Substitutions in a nanobody against a Bacillota transglycosylase

The site on this transglycosylase from Bacillota posed a mixed chemical problem. Its strands offered backbone hydrogen-bonding groups beside aromatic and aliphatic side chains, while its helices set small nonpolar patches among lysines and arginines. A binder had to cover greasy surface while accommodating the polar groups around it.

Target sequence: MLAVCDGNNGCNQEFNLEKLEIEQLDDGIEKTYFKCPNCGKEFIAFYTDEAIRNKQKKIRKLKDANKIERLKKHTAIDMNVLRKRIEQEVI

Starting nanobody: EVQLVESGGGLVQTGGSLRLSCTASGSIFDFDLIGWYRQVPGTQYELVAGILGRGLILYEDSVKGRFTISRDNAKNTLYLQMNSLKPEDTGMYYCAGIYMPGYLDSWGQGTQVTVSS

Co-folded model of the target and the binder:
Amino acid sequence: MLAVCDGNNGCNQEFNLEKLEIEQLDDGIEKTYFKCPNCGKEFIAFYTDEAIRNKQKKIRKLKDANKIERLKKHTAIDMNVLRKRIEQEVI
Amino acid sequence: EVQLVESGGGLVQTGGSLRLSCTASGSIFDFDLIGWYRQVPGTQYELVAGILGRGLILYEDSVKGRFTISRDNAKNTLYLQMNSLKPEDTGMYYCAGIYMPGYLDSWGQGTQVTVSS
């Protein structure tokens, strides 16, 4: 997969993207991201915590389409809340 | 839930161009990966072009230099400019937004692209 490092504070270099990296943060939070091999800029794909990961495991085991859709929706909300909270603390 | 609607497909001759559009009912910025997928006959869906982590642009190798992905966050619209089209580009193109690690997604209905020789 060809990737381009974003020009806003990125280097605009092209490279092959093979895998994302996972960093363990405090309180069981995992940061899933990619690091540009040319300039070192990080692109955060998403954050999860234990509660979110447990919901994701539950979704894989469910068979009821309505329960799956509701839990996916709650999980997406939780992920957005987590991301915004972490990003506000860094600002 | 965010709904996605594709448009802009059609019939074009080899060497021609098409511009695909994907309009979302909510913010496309909130997806961890948003992009264009196509179904290669006899295989699974493949990512053609995407935006990962709200900034990293991705292209499948066979479209490199010919296709350009872009977005307009104010209009909640994702675009794919397809130039120098080849018969091998023929297929159903889908706009999809994914909350990683791939357990929650939203897909459009697809738009057909047909490239004649």

Residues were numbered sequentially along each chain, without an antibody numbering scheme. In the starting model, the binder's CDR2 lay along the target's strands, while CDR1 and CDR3 reached its helices. All structures and binding effects here came from computation, and none was measured. Each mutant was made from, and compared with, the parent sequence, meaning the best design at that point.

1. The first mutant had asparagine in place of Gly53, a CDR2 residue that grazed target Ile44 and Ala45. By the prediction, this substitution probably impaired binding, and it was dropped. The mutant could not be placed reliably on the target, so its contacts were unknown. A side chain may have been hard to fit so close to the target strand.

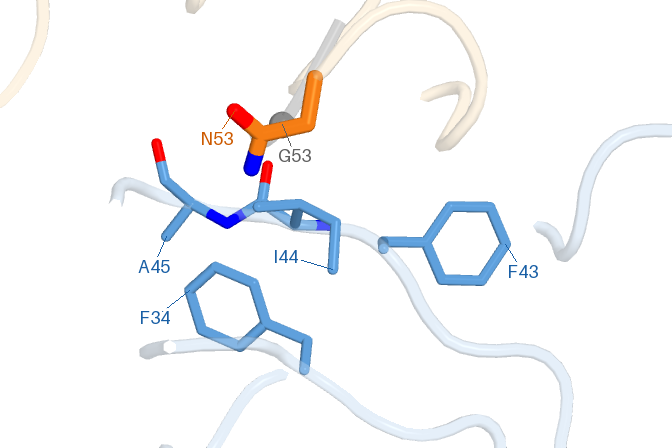
Asparagine in place of binder Gly53, with the old residue in gray, the new side chain in orange and target Phe34, Phe43, Ile44 and Ala45 in blue. These views use one predicted model apiece and draw its polar contacts as dashes; the text counts only contacts that most of the models share.

2. This mutant combined leucine in place of Ile57 in CDR2 with glycine in place of Pro101 in CDR3. Ile57 had shared a backbone hydrogen bond with target Val4, and Pro101 had rested against target Phe46. As modelled, the double mutant may well have bound more tightly than the parent sequence, and both substitutions were kept. Leu57 preserved the backbone bond, while Gly101 only skimmed target Phe46 and Met79. Binder Arg54 gained a hydrogen bond to the backbone of target Ile44, and binder Met100 moved from target Phe46 to Ala76. Glycine may have let CDR3 resettle, but neither substitution could be credited separately.

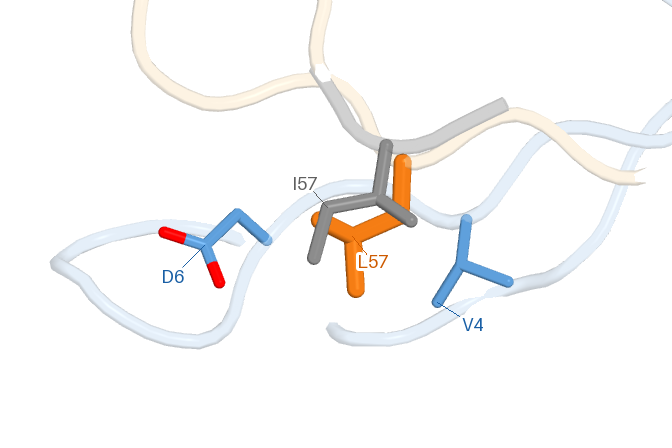
Leucine in place of binder Ile57, beside target Val4 and Asp6.

3. Aspartate was put in place of Tyr59, a CDR2 residue that paired its backbone with target Leu2 and leaned on target Val4. Applied to the parent sequence, the substitution was predicted to disfavor binding strongly, and it was discarded. No trustworthy complex emerged. The likely cost was the loss of the ring against Val4, compounded by a charge beside nonpolar surface.

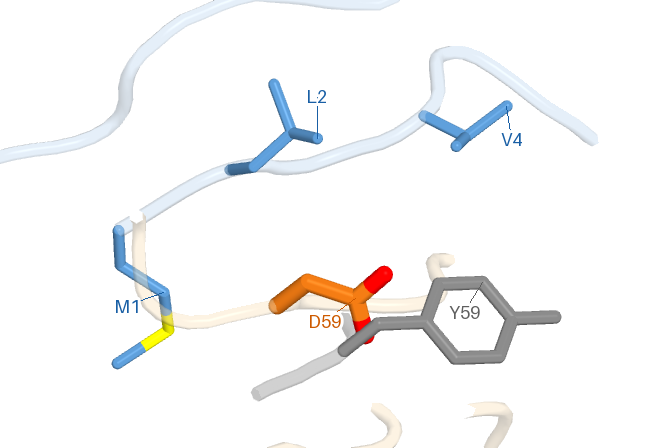
Aspartate in place of binder Tyr59, near target Met1, Leu2 and Val4.

4. Valine went in place of Leu56, which reached from CDR2 into a hydrophobic pocket formed by target Ala3, Phe15, Phe34 and Phe43. Carrying valine, the binder was expected to attach less firmly, so leucine stayed. The model left the mutant's position uncertain. Valine, shorter and branched nearer the backbone, presumably filled the pocket less well.

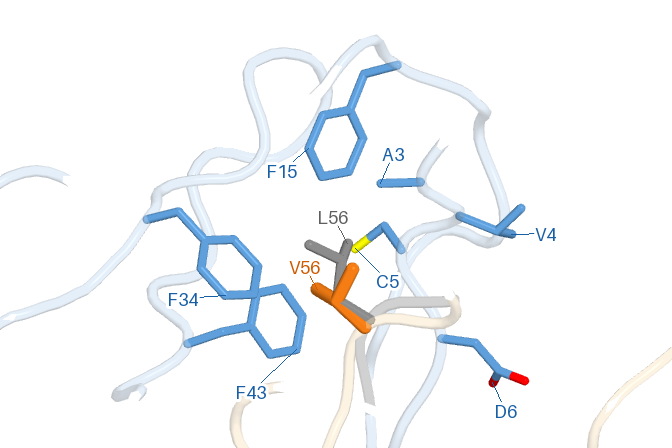
Valine in place of binder Leu56, with target residues including Ala3, Phe15, Phe34 and Phe43.

5. This CDR2 mutant carried leucine in place of Arg54 and lysine in place of Leu56. Arg54 had hydrogen-bonded to the backbone of target Ile44 and lain against target Arg83 despite their like charges, while Leu56 had occupied the aromatic pocket. Relative to the parent sequence, the pair probably bound far worse in the prediction, and neither substitution was kept. No dependable binding geometry was found. Burying lysine among phenylalanines was a plausible penalty, although the loss of the arginine could also have contributed.

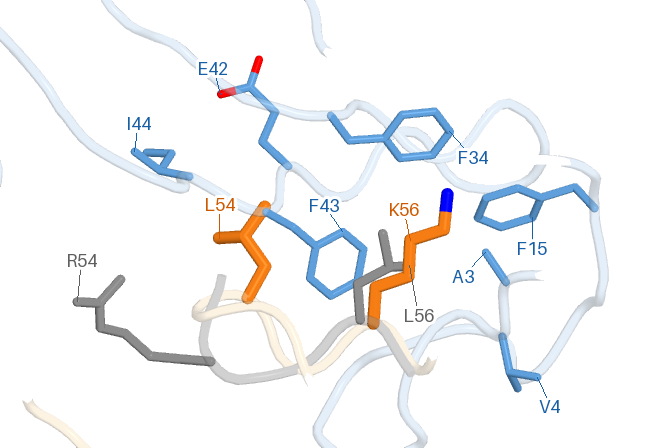
Leucine in place of binder Arg54 and lysine in place of Leu56, laid onto the parent's pose near target Phe15, Phe34, Glu42, Phe43 and Ile44.

6. Alanine was put in place of Tyr103, a CDR3 residue that lay against target Gln56 and Ile59 and hydrogen-bonded to target Arg60. On this prediction, the substitution would have left binding about the same, and the parent sequence was retained. Ala103 made only glancing contact with target Lys72. The tyrosine's contacts apparently brought little net benefit.

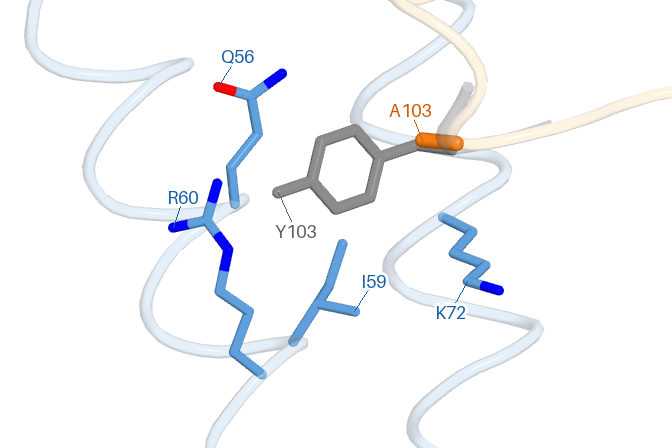
Alanine in place of binder Tyr103, with target Gln56, Ile59, Arg60 and Lys72.

7. Histidine went in place of Gly55 in CDR2, which lightly touched target Val4, Asp6 and Phe43. The computation indicated that this probably impaired binding, so glycine remained. The complex was too uncertain for contacts to be read. The ring may have crowded the target, or the loop may have needed a backbone shape that glycine adopts most easily.

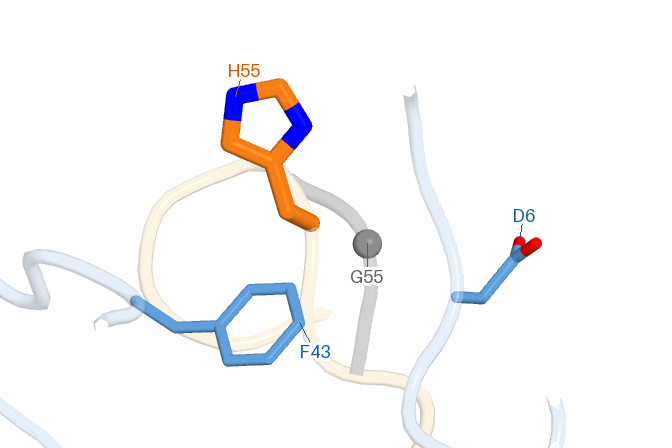
Histidine in place of binder Gly55, near target Asp6 and Phe43.

8. This mutant had aspartate in place of Leu56, the CDR2 residue seated among target Ala3, Phe15, Phe34 and Phe43. Taken alone, the substitution may well have left the binder far less tightly bound in the model, and it was rejected. No reliable arrangement of the two proteins was obtained. Aspartate roughly resembles leucine in shape, so the likely penalty was stripping water from a carboxylate in a nonpolar pocket.

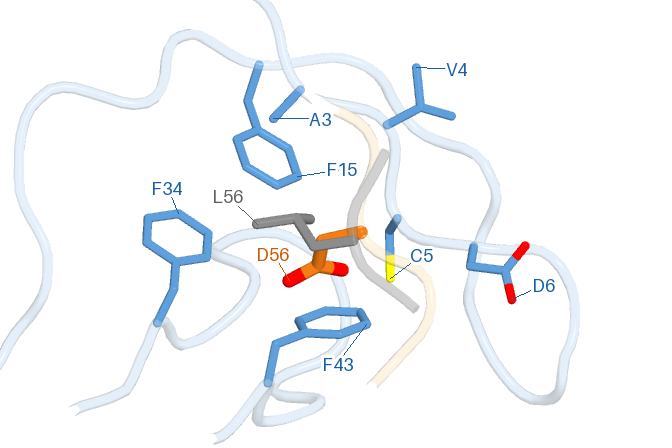
Aspartate in place of binder Leu56, laid onto the parent's pose among target Ala3, Phe15, Phe34 and Phe43.

9. Tyrosine in place of Leu56 was paired with valine in place of Leu58. In CDR2, Leu56 had filled the aromatic pocket, and Leu58 had covered target Met1, Ala3 and Leu17. Applied to the parent sequence, the pair was computed to disfavor binding heavily, and both leucines stayed. The mutant's placement was unresolved. Tyrosine may have been too bulky and valine too short, but their effects could not be separated.

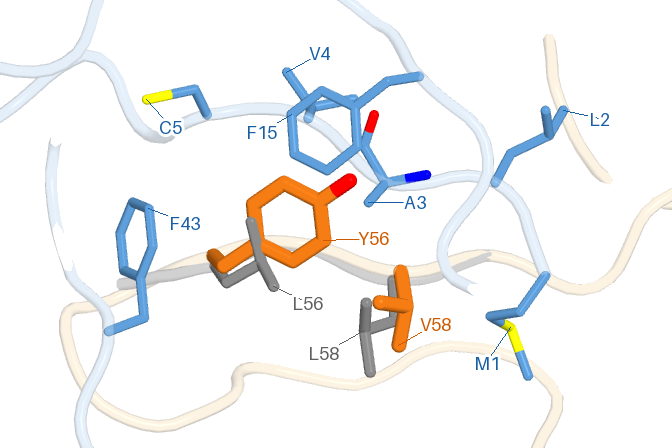
Tyrosine in place of binder Leu56 and valine in place of Leu58, laid onto the parent's pose near target Met1, Ala3, Phe15 and Phe43.

10. Serine went in place of Asp105, a CDR3 residue with no persistent contact with the target. Carrying serine, the binder was predicted to attach more firmly, and this mutant became the parent sequence. Ser105 had no lasting contact either. In CDR1, however, Asp30 gained packing and a hydrogen bond with target Asn80, plus a salt bridge to target Lys84. Binder Asp32, Arg54 and Met100 lost interactions with target Phe46, Ile44 and Ala76, respectively. The effect seemed indirect, and contacts at position 105 did not explain it.

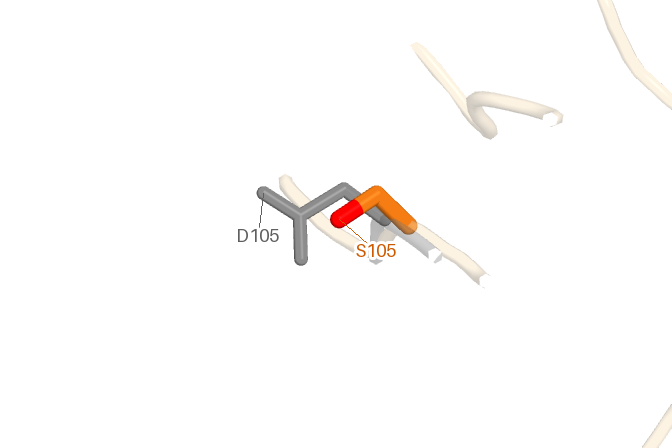
Serine in place of binder Asp105, with no target residue near enough to be drawn.

11. Methionine was put in place of Gly101, whose CDR3 backbone by then hydrogen-bonded to target Gln56. Relative to the parent sequence, this mutant was predicted to bind far worse, and glycine was kept. Met101 lay against target Phe46, and binder Leu56, Leu57 and Tyr103 picked up target Leu17, Asp6 and Thr75, respectively. The bond to Gln56 disappeared, as did that from the Tyr103 backbone to target Lys72. The added packing apparently did not repay a disturbed loop backbone.

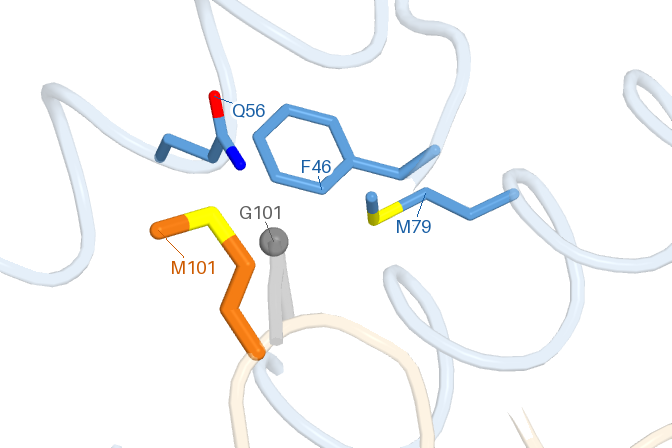
Methionine in place of binder Gly101, with target Phe46, Gln56 and Met79.

12. Isoleucine went in place of Leu56, which still contacted target Ala3, Phe15, Phe34 and Phe43. On this prediction, the substitution would have made binding weaker, and it was not adopted. Ile56 kept the phenylalanines but lost Ala3. Binder Gly55 gained a backbone bond with target Asp6, and binder Met100 reached target Ala76 and Ile77. Meanwhile, binder Glu1 lost its salt bridge to target Lys73, and binder Asp30 let go of target Asn80. Since the two side chains are isomers, the pocket seemed to select for shape as well as hydrophobicity.

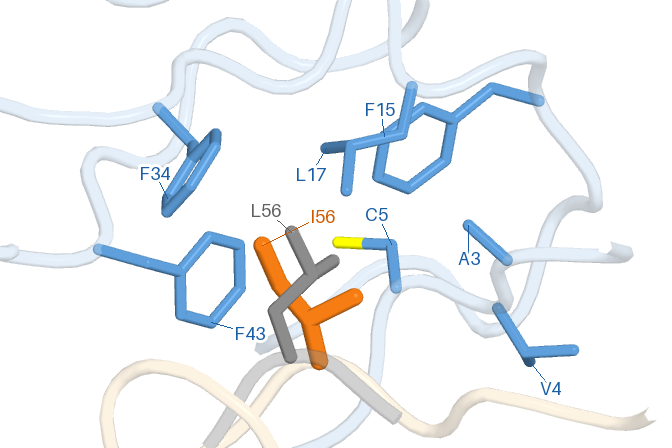
Isoleucine in place of binder Leu56, among target Ala3, Phe15, Leu17, Phe34 and Phe43.

13. This mutant had valine in place of Leu57 and glutamine in place of Tyr103. Leu57 had paired its backbone with target Val4. Tyr103 had touched target Gln56, Ile59 and Lys72, with its backbone hydrogen-bonded to that lysine. In the model, the pair probably impaired binding severely, and it was set aside. No credible complex was available to explain why. The earlier tolerance of alanine at 103 cast some suspicion on valine, but neither substitution was tested alone.

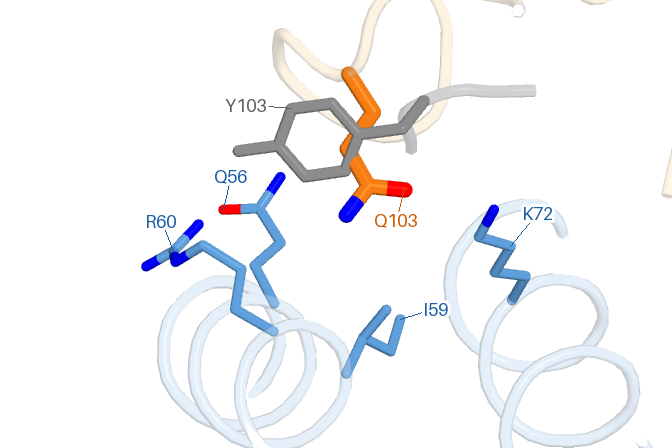
Glutamine in place of binder Tyr103, with target Gln56, Ile59, Arg60 and Lys72.

14. Aspartate was put in place of Tyr103, the CDR3 residue lying across target Gln56, Ile59 and Lys72. With this substitution alone, the modelled binder may well have bound more tightly than the parent sequence, and it was carried forward. Asp103 kept the packing and backbone hydrogen bond with Lys72 and added a salt bridge to it. The Gln56 and Ile59 contacts lapsed, as did that between binder Leu52 and target Phe34. A dispensable ring had likely been traded for a useful charge pair.

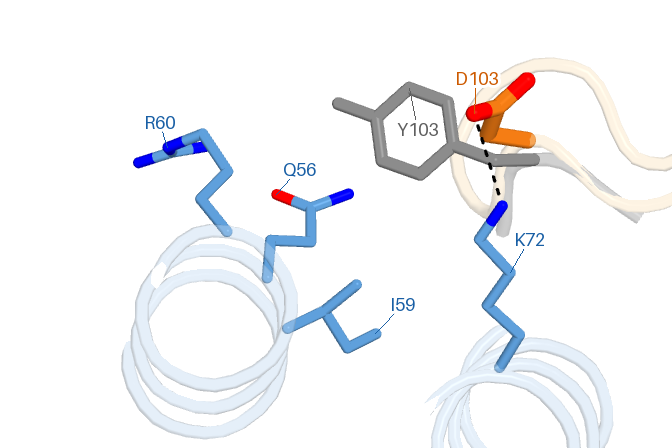
Aspartate in place of binder Tyr103, with target Gln56, Ile59, Arg60 and Lys72.

15. Alanine went in place of Gly102 in CDR3, which only brushed target Lys72 and Met79. Applied to the parent sequence, the substitution was predicted to favor binding, and it was kept. Ala102 settled against target Thr75 and Ala76. Its methyl group probably filled a small gap on the helix face and may also have steadied the loop.

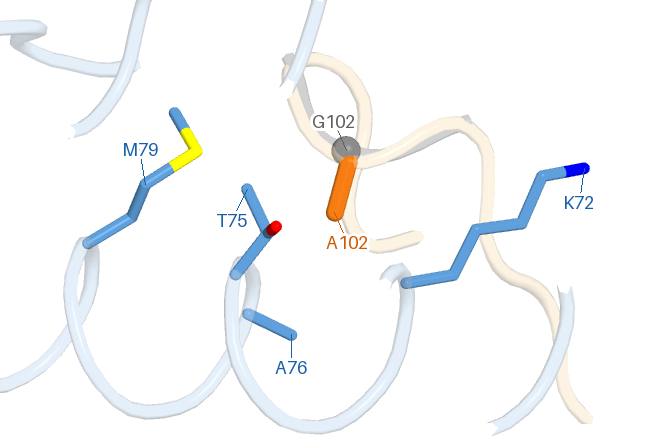
Alanine in place of binder Gly102, with target Lys72, Thr75, Ala76 and Met79.

16. Phenylalanine in place of Leu58 was combined with tryptophan in place of Leu104. Leu58 in CDR2 had covered target Met1, Ala3 and Leu17, and Leu104 in CDR3 had lain along target Lys72 and Lys73. Carrying both, the binder was expected to attach less firmly, so the leucines remained. Phe58 kept Met1 and Ala3 but lost Leu17, which binder Leu56 picked up. Trp104 kept the lysines, reached target Ala76 and hydrogen-bonded to target Glu69. These contacts did not clearly explain the decline or show which substitution caused it.

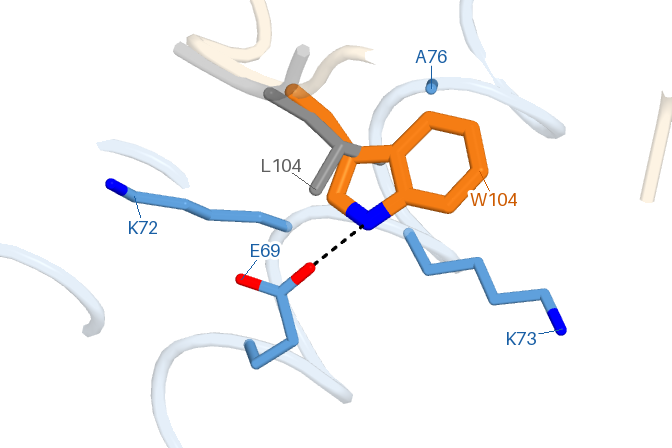
Tryptophan in place of binder Leu104, with target Glu69, Lys72, Lys73 and Ala76.

17. Threonine was put in place of Tyr59, which bonded to the backbone of target Leu2 and rested on target Val4. Relative to the parent sequence, the mutant probably bound worse as computed, and tyrosine stayed. Thr59 held the backbone bond but no longer reached Val4. Binder Leu58 lost target Leu17, while binder Leu52 regained target Phe34. Together with the aspartate result at this position, this suggested that the ring mattered beyond the backbone pairing.

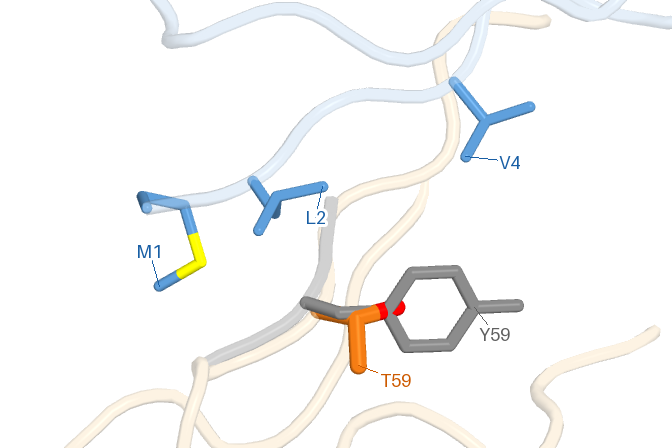
Threonine in place of binder Tyr59, near target Met1, Leu2 and Val4.

18. Threonine went in place of Gly53, which sat in faint contact with target Phe43, Ile44 and Ala45. On this prediction, the substitution would have made binding much weaker, and it was dropped. Thr53 pressed against those residues and target Phe34, and binder Leu52 gained target Leu17 and Phe34. However, binder Asp32, Leu56 and Tyr59 lost target Ala45, Ala3 and Val4, respectively. The side chain seemed to act as a wedge that unseated CDR2.

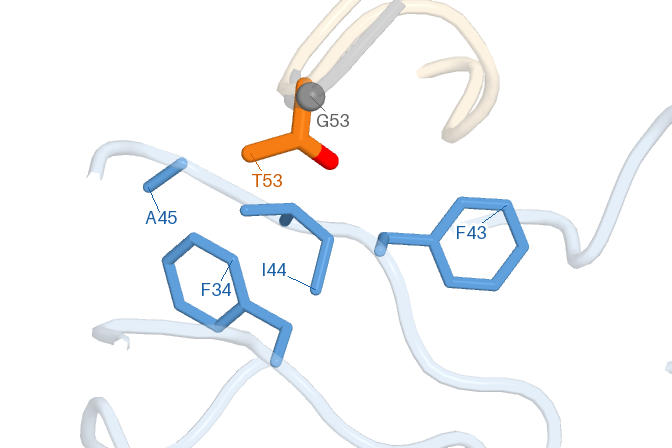
Threonine in place of binder Gly53, with target Phe34, Phe43, Ile44 and Ala45.

19. Valine was put in place of Gly53, next to the same target residues, Phe43, Ile44 and Ala45. By the prediction, it probably impaired binding greatly, and the parent sequence stood. Val53 and binder Leu52 made the same new contacts as in the threonine mutant, while binder Asp32, Leu56 and Leu58 lost target Ala45, Ala3 and Leu17, respectively. Polar and nonpolar side chains had both fared poorly here, which pointed to a lack of room.

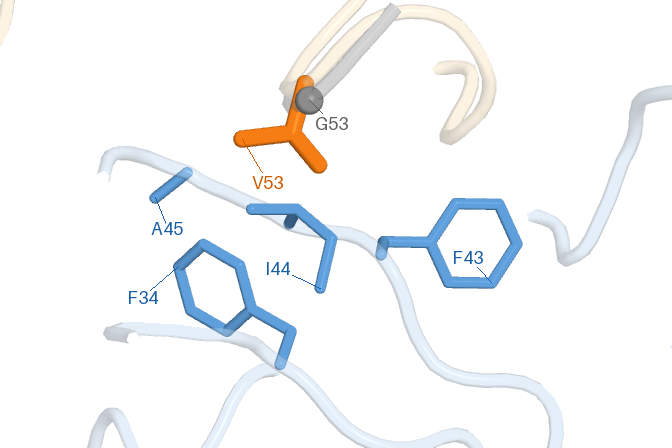
Valine in place of binder Gly53, with target Phe34, Phe43, Ile44 and Ala45.

The best design overall was mutant 15. It carried leucine in place of Ile57, glycine in place of Pro101, alanine in place of Gly102, aspartate in place of Tyr103 and serine in place of Asp105. It was predicted to bind far better than the starting nanobody, and its interface was modelled with confidence.

Final sequence: EVQLVESGGGLVQTGGSLRLSCTASGSIFDFDLIGWYRQVPGTQYELVAGILGRGLLLYEDSVKGRFTISRDNAKNTLYLQMNSLKPEDTGMYYCAGIYMGADLSSWGQGTQVTVSS

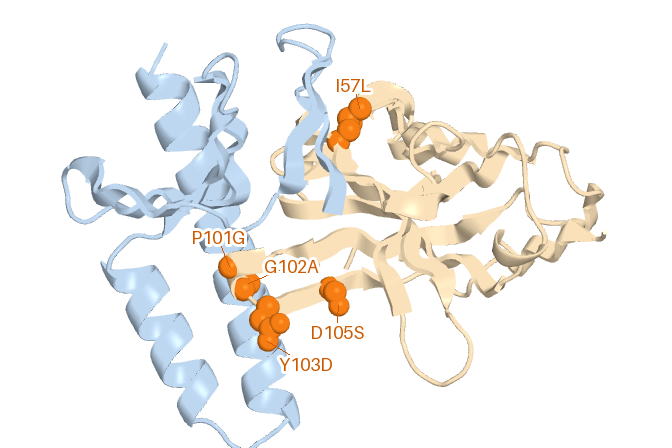
The whole final complex, with the target in pale blue, the binder in pale orange and the side chains that differ from the start as orange spheres.

Along the target's strands, the predictions favored a closely fitted CDR2. The backbones of binder Leu57 and Tyr59 paired with target Val4 and Leu2, and the tyrosine ring covered Val4. Binder Leu56 suited the pocket of target Ala3, Phe15, Phe34 and Phe43 better than even valine or isoleucine did. Glycine was preferred at binder positions 53 and 55. Leucine also remained at 58, although its replacements were tested only alongside other substitutions.

Along the helices, the predictions favored small residues and complementary charge: glycine at binder position 101, alanine at 102 against target Thr75 and Ala76, and aspartate at 103 against target Lys72. Binder Asp30, never varied, paired with target Arg83 and Lys84, and serine was preferred to aspartate at binder position 105 without steadily touching the target. The models argued against charge or altered branching at binder position 56, loss of the ring at 59, and added bulk at 53, 55 or 101, even where that bulk created new contacts.